Q: The target is an Imm5 family immunity protein from Actinomyces: ASYRRRIELKMACVRRVQHYWEQHHPGDQRVSQMLDLTQRLVDGRETNTRKALKQAKKFRKDVWTDDSDCSDEDERATDTAYGAVFMVVSACSRDPYTDVTGPETNDIDLLPDSIETSYSCACAETGATNTSRVHQTDVPARRAFWLWYLDEAIPTVLTS

The starting minibinder is: MSLKEFIRRAQEEAAAEIAEAEGEDKEEILADLKEAVENAPTEESLESLQRAFRAVLRLYGDPDTSEDDKEFYRYLFRNIFKTGVVEFYEPPN

The predicted pose of the binder on its target:
């Protein structure tokens, strides 16, 4: 129950921001594919976690860029993809803390594994990281994401 | 009881449970949770934190709750903590 509900909470976050990827990359089904893969992992219909991790890592590699010309739409789509990747990684582990050690995790984000998926999805909604300047940050969108997380996402998984 | 007093009590209870179950310093956990309440930018934020803490604490305290479910509830305490400390915080500028 703990494993399933932890991953369902992550899936809810990715579903909330999925449209940023799909609007910016019409016809690209890779976020939906990561959600389907995660569902199969949770249901025990996919048991080859090494293969699943390889698929997620390939998606992350394909999305990664050092592009200084990144538009707001590019950034939101990229953050959505990272959230979906981290969701699959977490679904491949029974340890809730597996995701916290990403190579670019700053000190404010060194928290439990949910911070990687939920944090990446919040960044997608916000258009910025938590360390970004206020004028670069959609503060109302960030607040709305976390209020939804507390008021709707968490209660939903508590009753599932 | 005031909303802030409820959250403070909920934070102390959650910090104690996390510290006991995971071998962490209760006072360090508690200091971070207190900072979140002091820095929350709106009453809406405080009300959402209260509802989330209350819901999880009720379930965690239920004597019929399994250890597997308690593990999930401790995970939720950390996510509620993260939200209160790092995500609602809005420094001037």
């Amino acid at each position: 129950a703990s494993y399933r509900r932890r991953i369902e909470l992550k899936m809810a976050c990715v579903r909330r921001v999925q449209h940023y990827w799909e609007q910016h990359h019409p016809g690209d089904q890779r976020v939906s594919q990561m959600l389907d893969l995660t569902q199969r992992l949770v249901d025990g219909r996919e048991t080859n976690t090494r293969k699943a991790l390889k698929q997620a890592k390939k998606f992350r590699k394909d999305v990664w860029t050092d592009d200084s010309d990144c538009s707001d739409e590019d950034e939101r789509a990229t953050d959505t993809a990272y959230g979906a990747v981290f969701m699959v990684v977490s679904a491949c582990s029974r340890d809730p803390y597996t995701d916290v050690t990403g190579p670019e995790t700053n000190d404010i984000d060194l928290l439990p594994d949910s911070i990687e998926t939920s944090y990446s999805c919040a960044c997608a909604e916000t258009g910025a990281t938590n360390t970004s300047r206020v004028h670069q940050t959609d503060v109302p969108a960030r607040r709305a994401f976390w209020l939804w997380y507390l008021d709707e996402a968490i209660p939903t998984v508590l009753t599932s | 009881m005031s909303l802030k007093e409820f959250i403070r009590r909920a934070q102390e209870e959650a910090a104690a449970e996390i510290a006991e179950a995971e071998g962490e310093d209760k006072e360090e956990i508690l200091a971070d949770l207190k900072e979140a309440v002091e820095n929350a930018p709106t009453e809406e934020s405080l009300e959402s934190l209260q509802r989330a803490f209350r819901a999880v604490l009720r379930l965690y305290g239920d004597p019929d709750t399994s250890e597997d479910d308690k593990e999930f509830y401790r995970y939720l305490f950390r996510n509620i903590f993260k939200t209160g400390v790092v995500e609602f915080y809005e420094p001037p500028n």

A: All structures and binding changes here are computed predictions, not measurements.

Q: The first step puts lysine in place of Asn79, in the binder's fourth helix, where it hydrogen-bonds to and rests against the target's Tyr149. What happens?

A: The mutation is computed to be favorable and becomes the incumbent. Lysine still rests on Tyr149, and its longer, positively charged side chain adds a salt bridge to Glu116 and a hydrogen bond to Ser118, probably explaining the gain.

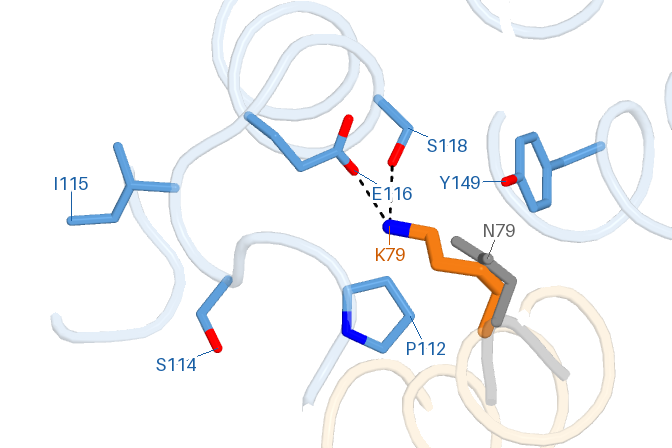
Lysine replaces Asn79 near target Glu116, Ser118 and Tyr149, with the old side chain gray, the new orange and the target blue. Only one of the repeated predictions is pictured each time, with dashes for its possible hydrogen bonds; the description keeps to bonds found in a majority of the models.

Q: What about glutamate in place of Val86, which grazes the target's Asn130 and Arg142?

A: That is computed to be strongly unfavorable and is dropped. No reliable pose emerges, so contacts cannot explain it.

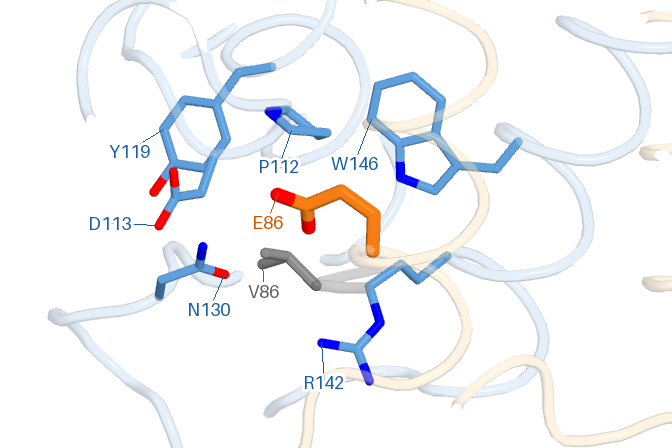
Glutamate replaces Val86 near target Pro112, Asn130 and Arg142.

Q: Next come isoleucine in place of Thr83, which lies against target Trp146 and Leu150, and arginine in place of Val85, which has no lasting contact.

A: Together they are computed to be strongly favorable, and both are kept. Ile83 adds Tyr149 to its partners, while Arg85 makes no stable contact. A larger nonpolar side chain plausibly suits this hydrophobic patch, though neither mutation is assessed alone.

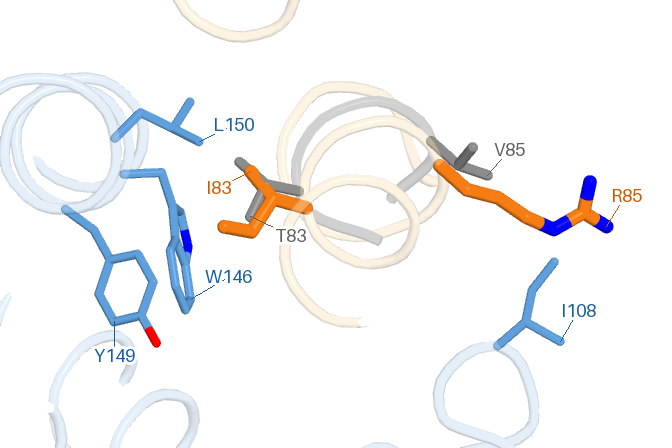
Isoleucine replaces Thr83 and arginine replaces Val85, with target Trp146, Tyr149 and Leu150.

Q: And glutamate in place of Asn39, off the interface in the second helix, with phenylalanine in place of Lys82, which skims target Leu110 and Tyr119?

A: The pair is computed to be unfavorable. Phe82 meets Pro112 and Glu39 finds no partner, leaving the cause unclear.

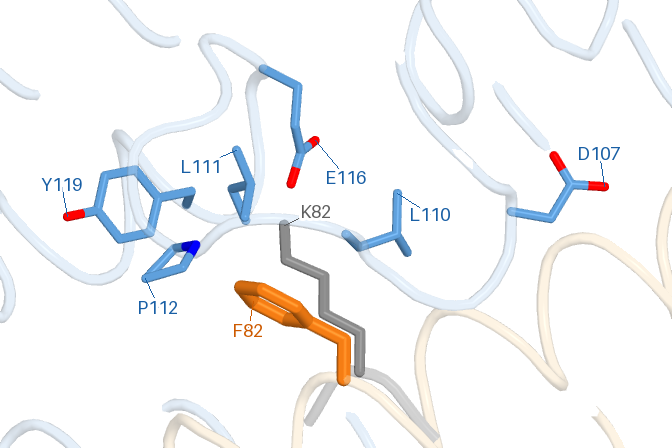
Phenylalanine replaces Lys82 near target Leu110, Pro112 and Tyr119.

Q: How does glutamate in place of Val86 fare in the current incumbent, where the valine brushes target Ile108 and Asn130?

A: Again it is computed to be unfavorable, though less severely. Glu86 lies against Pro112, and the binder's Glu87 trades its bond to target Asn130 for a salt bridge with Arg142. A negative charge may sit poorly beside this partly nonpolar target loop.

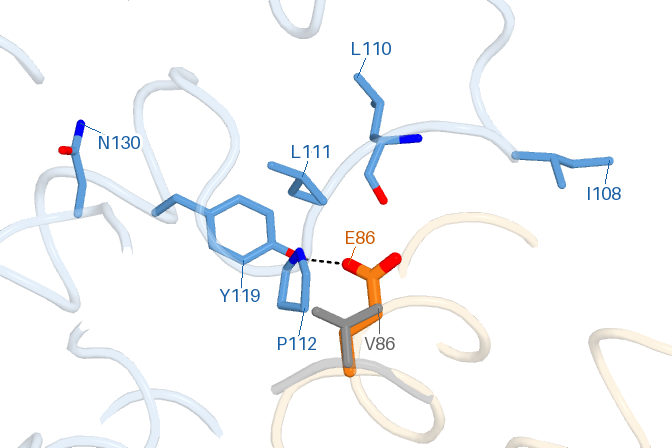
Glutamate replaces Val86 near target Ile108, Pro112 and Asn130.

Q: Now take arginine in place of Glu35, which has no target partner, and tyrosine in place of Phe88, which nestles against target Arg143, Trp146, Leu147 and Leu150.

A: This step is computed to be unfavorable. Arg35 stays off the interface, and Tyr88 keeps only a glancing contact with Arg143. The added hydroxyl may not fit this largely hydrophobic site.

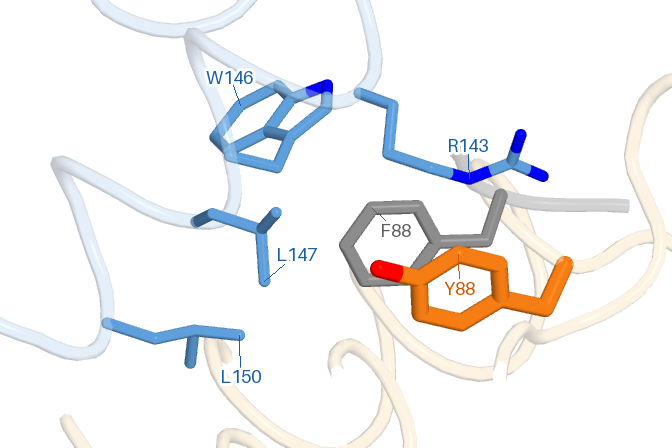
Tyrosine replaces Phe88 beside target Arg143, Trp146, Leu147 and Leu150.

Q: What of arginine in place of Ala55, without a partner in the third helix, plus glycine in place of Glu87, which hydrogen-bonds to target Asn130 and Trp146?

A: The combination is computed to be favorable and becomes the incumbent. Arg55 reaches Pro155 and Leu158, while Gly87 bonds to Trp146 through its backbone. The binder's Val86 also gains contact with target Leu111. Arginine's long carbon chain may cover hydrophobic surface, and glycine may allow a closer fit; either could be responsible.

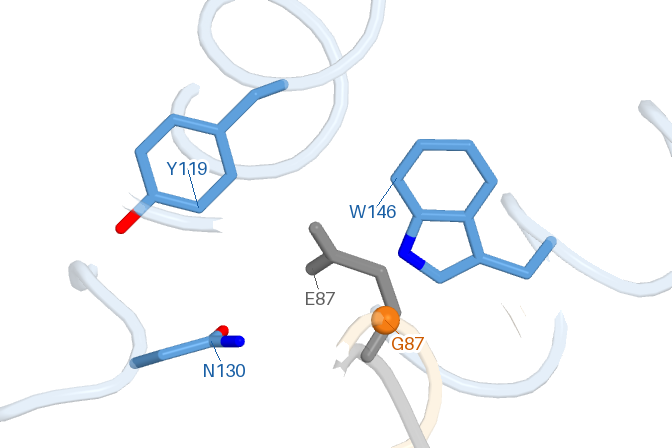
Glycine replaces Glu87 near target Asn130 and Trp146.

Q: Suppose we put aspartate in place of Ser45, which grazes target Arg143 and Leu147, and threonine in place of Arg55, which lies on Pro155 and Leu158.

A: The result is computed to be unfavorable. Asp45 forms a salt bridge with Arg143, but the binder's Glu90 loses its own, and Thr55 hardly reaches Leu158. Lost packing may outweigh the rearranged charge pairs.

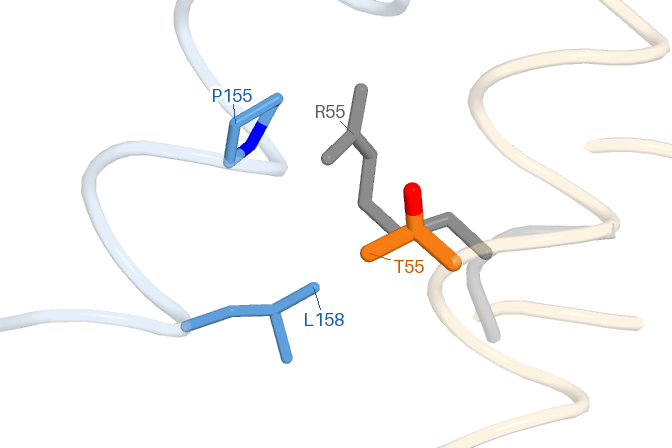
Threonine replaces Arg55 near target Pro155 and Leu158.

Q: How about tyrosine in place of Asp68 and arginine in place of Glu71? The aspartate skims the target's Ser2, and the glutamate rests against it.

A: They are computed to be unfavorable. Tyr68 meets Ser2, and Arg71 pairs with Asp95 and touches Pro96. However, the binder's Phe72 loses target Leu9 and Leu158, which may cost more than those contacts provide.

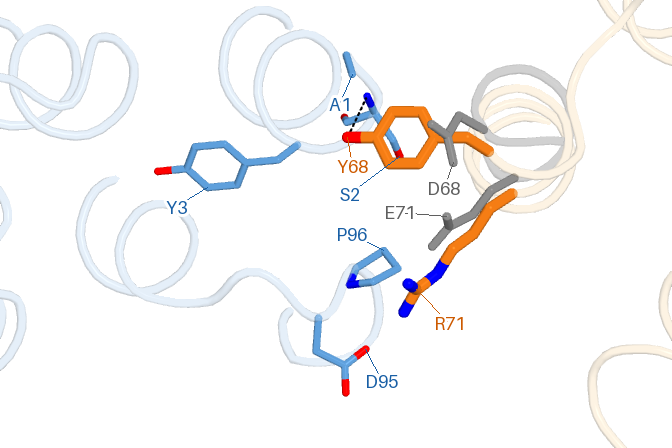
Tyrosine replaces Asp68 and arginine replaces Glu71 near target Ser2, Asp95 and Pro96.

Q: And alanine in place of Lys82, now just brushing target Leu111?

A: It is computed to be neutral, so the incumbent stays. Ala82 only skims Tyr119, suggesting that the lysine contributes little.

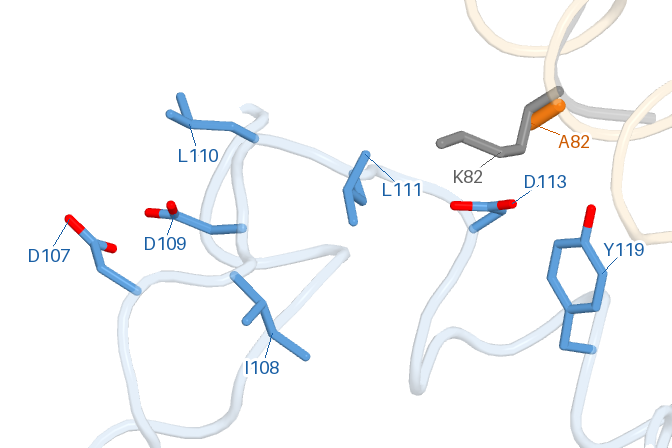
Alanine replaces Lys82 near target Leu111 and Tyr119.

Q: What about valine in place of Ile7, away from the interface in the first helix?

A: This too is computed to be neutral and is not kept. Valine, chemically similar, also has no target partner.

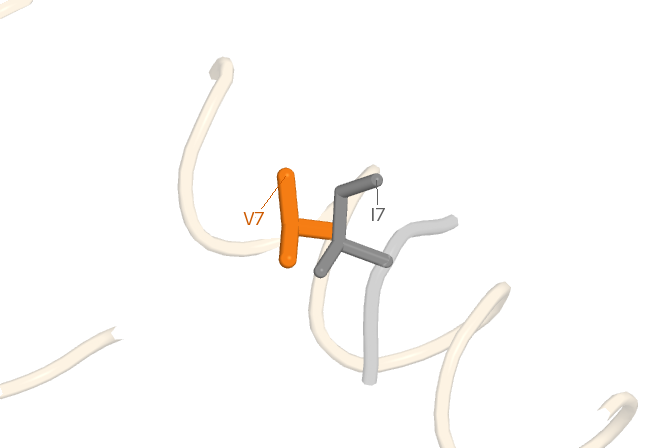
Valine replaces Ile7, with no target residue close enough to show.

Q: Next is leucine in place of Lys79, which engages target Glu116, Ser118 and Tyr149, with serine in place of the terminal Asn93, which grazes Val134.

A: The step is computed to be strongly unfavorable, with no dependable pose. Leucine cannot make lysine's polar bonds, a plausible but unisolated cause.

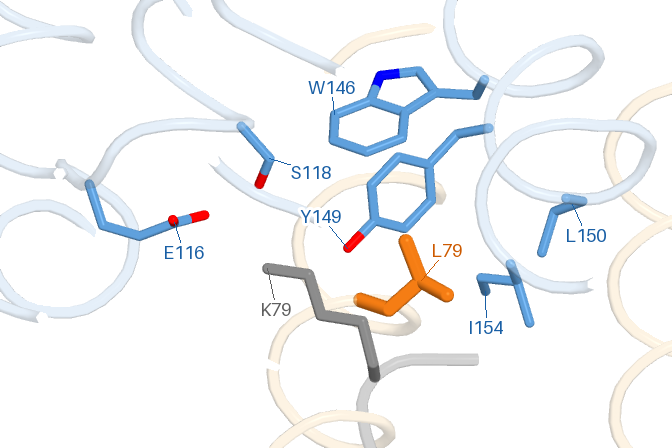
Leucine replaces Lys79 near target Glu116, Ser118 and Tyr149.

Q: And isoleucine in place of that same Lys79, with proline in place of Glu90, a tail residue that touches target Val139 and pairs with Arg143?

A: These are computed to be unfavorable. Ile79 retains only Tyr149, and Pro90 rests on Thr137. Both salt bridges vanish, and either loss could matter.

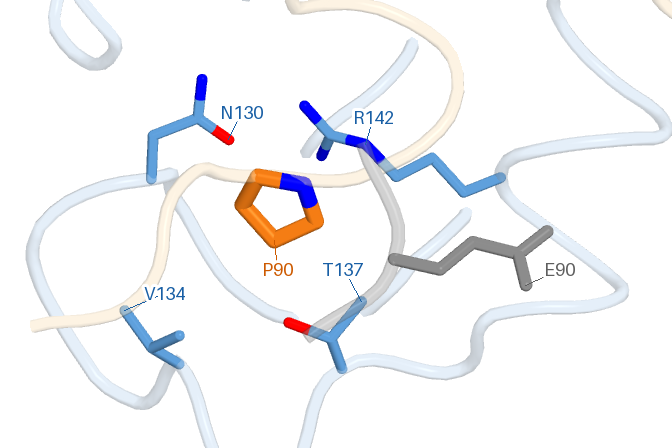
Proline replaces Glu90 near target Thr137 and Arg142, with the old binder laid onto the new pose.

Q: Consider histidine in place of Phe72, which contacts target Ser2, Arg5, Arg6, Leu9, Val157 and Leu158, and threonine in place of Tyr89, which rests on Asn130 and bonds through its backbone to Arg142.

A: That change is computed to be strongly unfavorable. His72 keeps only Ser2 and Arg5, and Thr89 only the backbone bond. The more polar histidine probably suits the hydrophobic site poorly, though losing the tyrosine may also hurt.

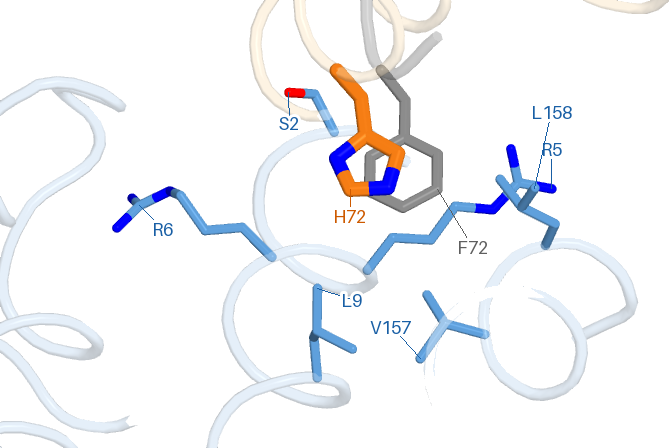
Histidine replaces Phe72 among target Ser2, Arg5, Arg6, Leu9, Val157 and Leu158.

Q: What follows from arginine in place of Ser48, which hydrogen-bonds to target Asp151, and phenylalanine in place of Leu76, which sits against Ile154 and Leu158?

A: The pair is computed to be strongly unfavorable, and no trustworthy pose is found. Both side chains grow, so crowding is possible, but there are no contacts to confirm it.

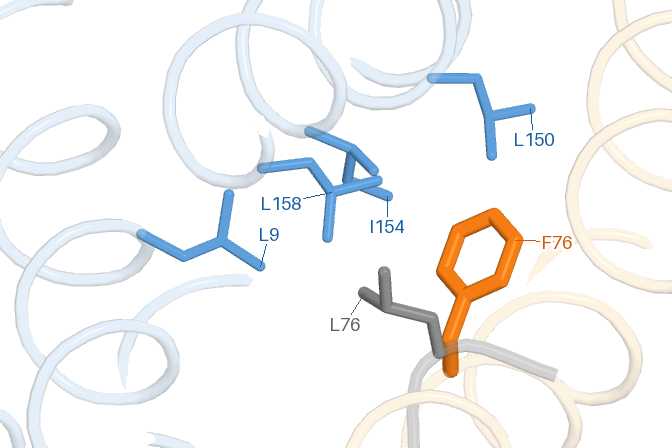
Phenylalanine replaces Leu76 near target Ile154 and Leu158.

Q: And asparagine in place of Ser48, Asp151's partner, with alanine in place of Arg55, which covers target Pro155 and Leu158?

A: This is also computed to be strongly unfavorable. Asn48 touches Leu147 instead of bonding to Asp151, and Ala55 loses touch with the target. Weakening both holds on the same target helix likely explains it.

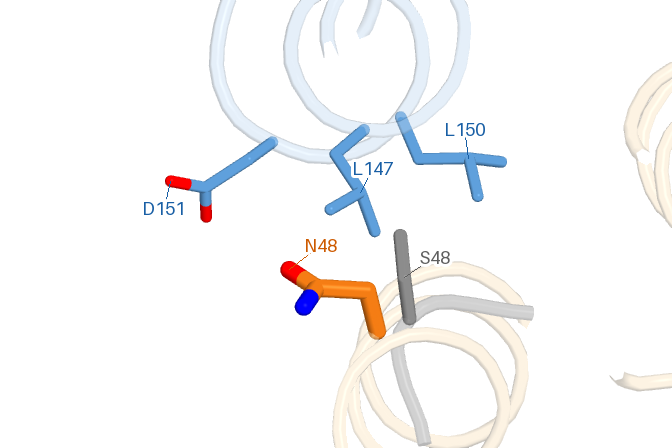
Asparagine replaces Ser48 near target Leu147, Leu150 and Asp151.

Q: What about glycine in place of Glu24, in a binder loop without lasting target contact?

A: It is computed to be neutral and is not kept. Glycine makes no contact either, consistent with a position outside the interface.

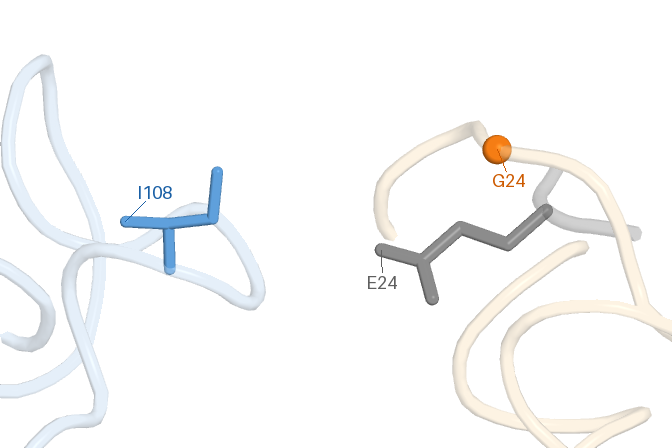
Glycine replaces Glu24, with target Ile108 shown.

Q: Which design is best overall?

A: The incumbent carrying Arg55, Lys79, Ile83, Arg85 and Gly87, which is computed to be much more favorable than the start and has a confidently predicted interface: MSLKEFIRRAQEEAAAEIAEAEGEDKEEILADLKEAVENAPTEESLESLQRAFRRVLRLYGDPDTSEDDKEFYRYLFRKIFKIGRVGFYEPPN

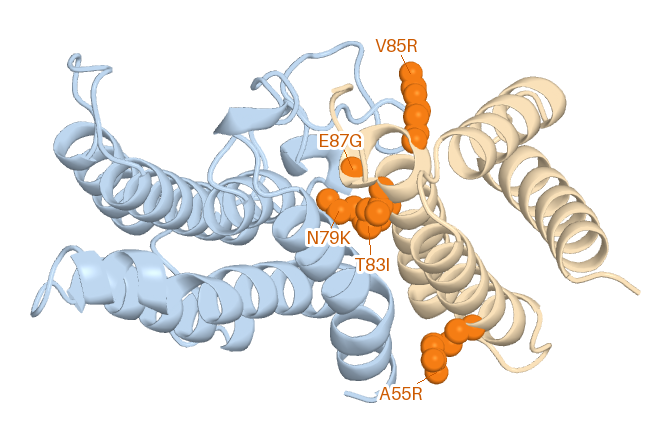
The final complex shows the target in pale blue, the binder in pale orange and the changed side chains as orange spheres.

Q: What does this target want from a binder?

A: The predictions favor hydrophobic coverage of the target's helical surface from Trp146 to Leu158. On the binder, that means phenylalanine at 72 and 88, leucine at 76 and isoleucine at 83, with a long side chain at 55 reaching Pro155 and Leu158.

Around this, they favor lysine at 79 for the target's Glu116 and Ser118, serine at 48 for Asp151, and glutamate at 90 for Arg143. Valine at 86 and glycine at 87 suit the neighboring surface, while positions 7, 24 and 82 tolerate smaller residues.

They disfavor glutamate at 86, more polar rings at 72 or 88, nonpolar replacements at 79, shortening 55, added bulk at 48 or 76, and new salt bridges that come at the expense of packing. Among these preferences, only those at 79 and 86 and the tolerated positions have support from single mutations; the rest are inferred from paired changes.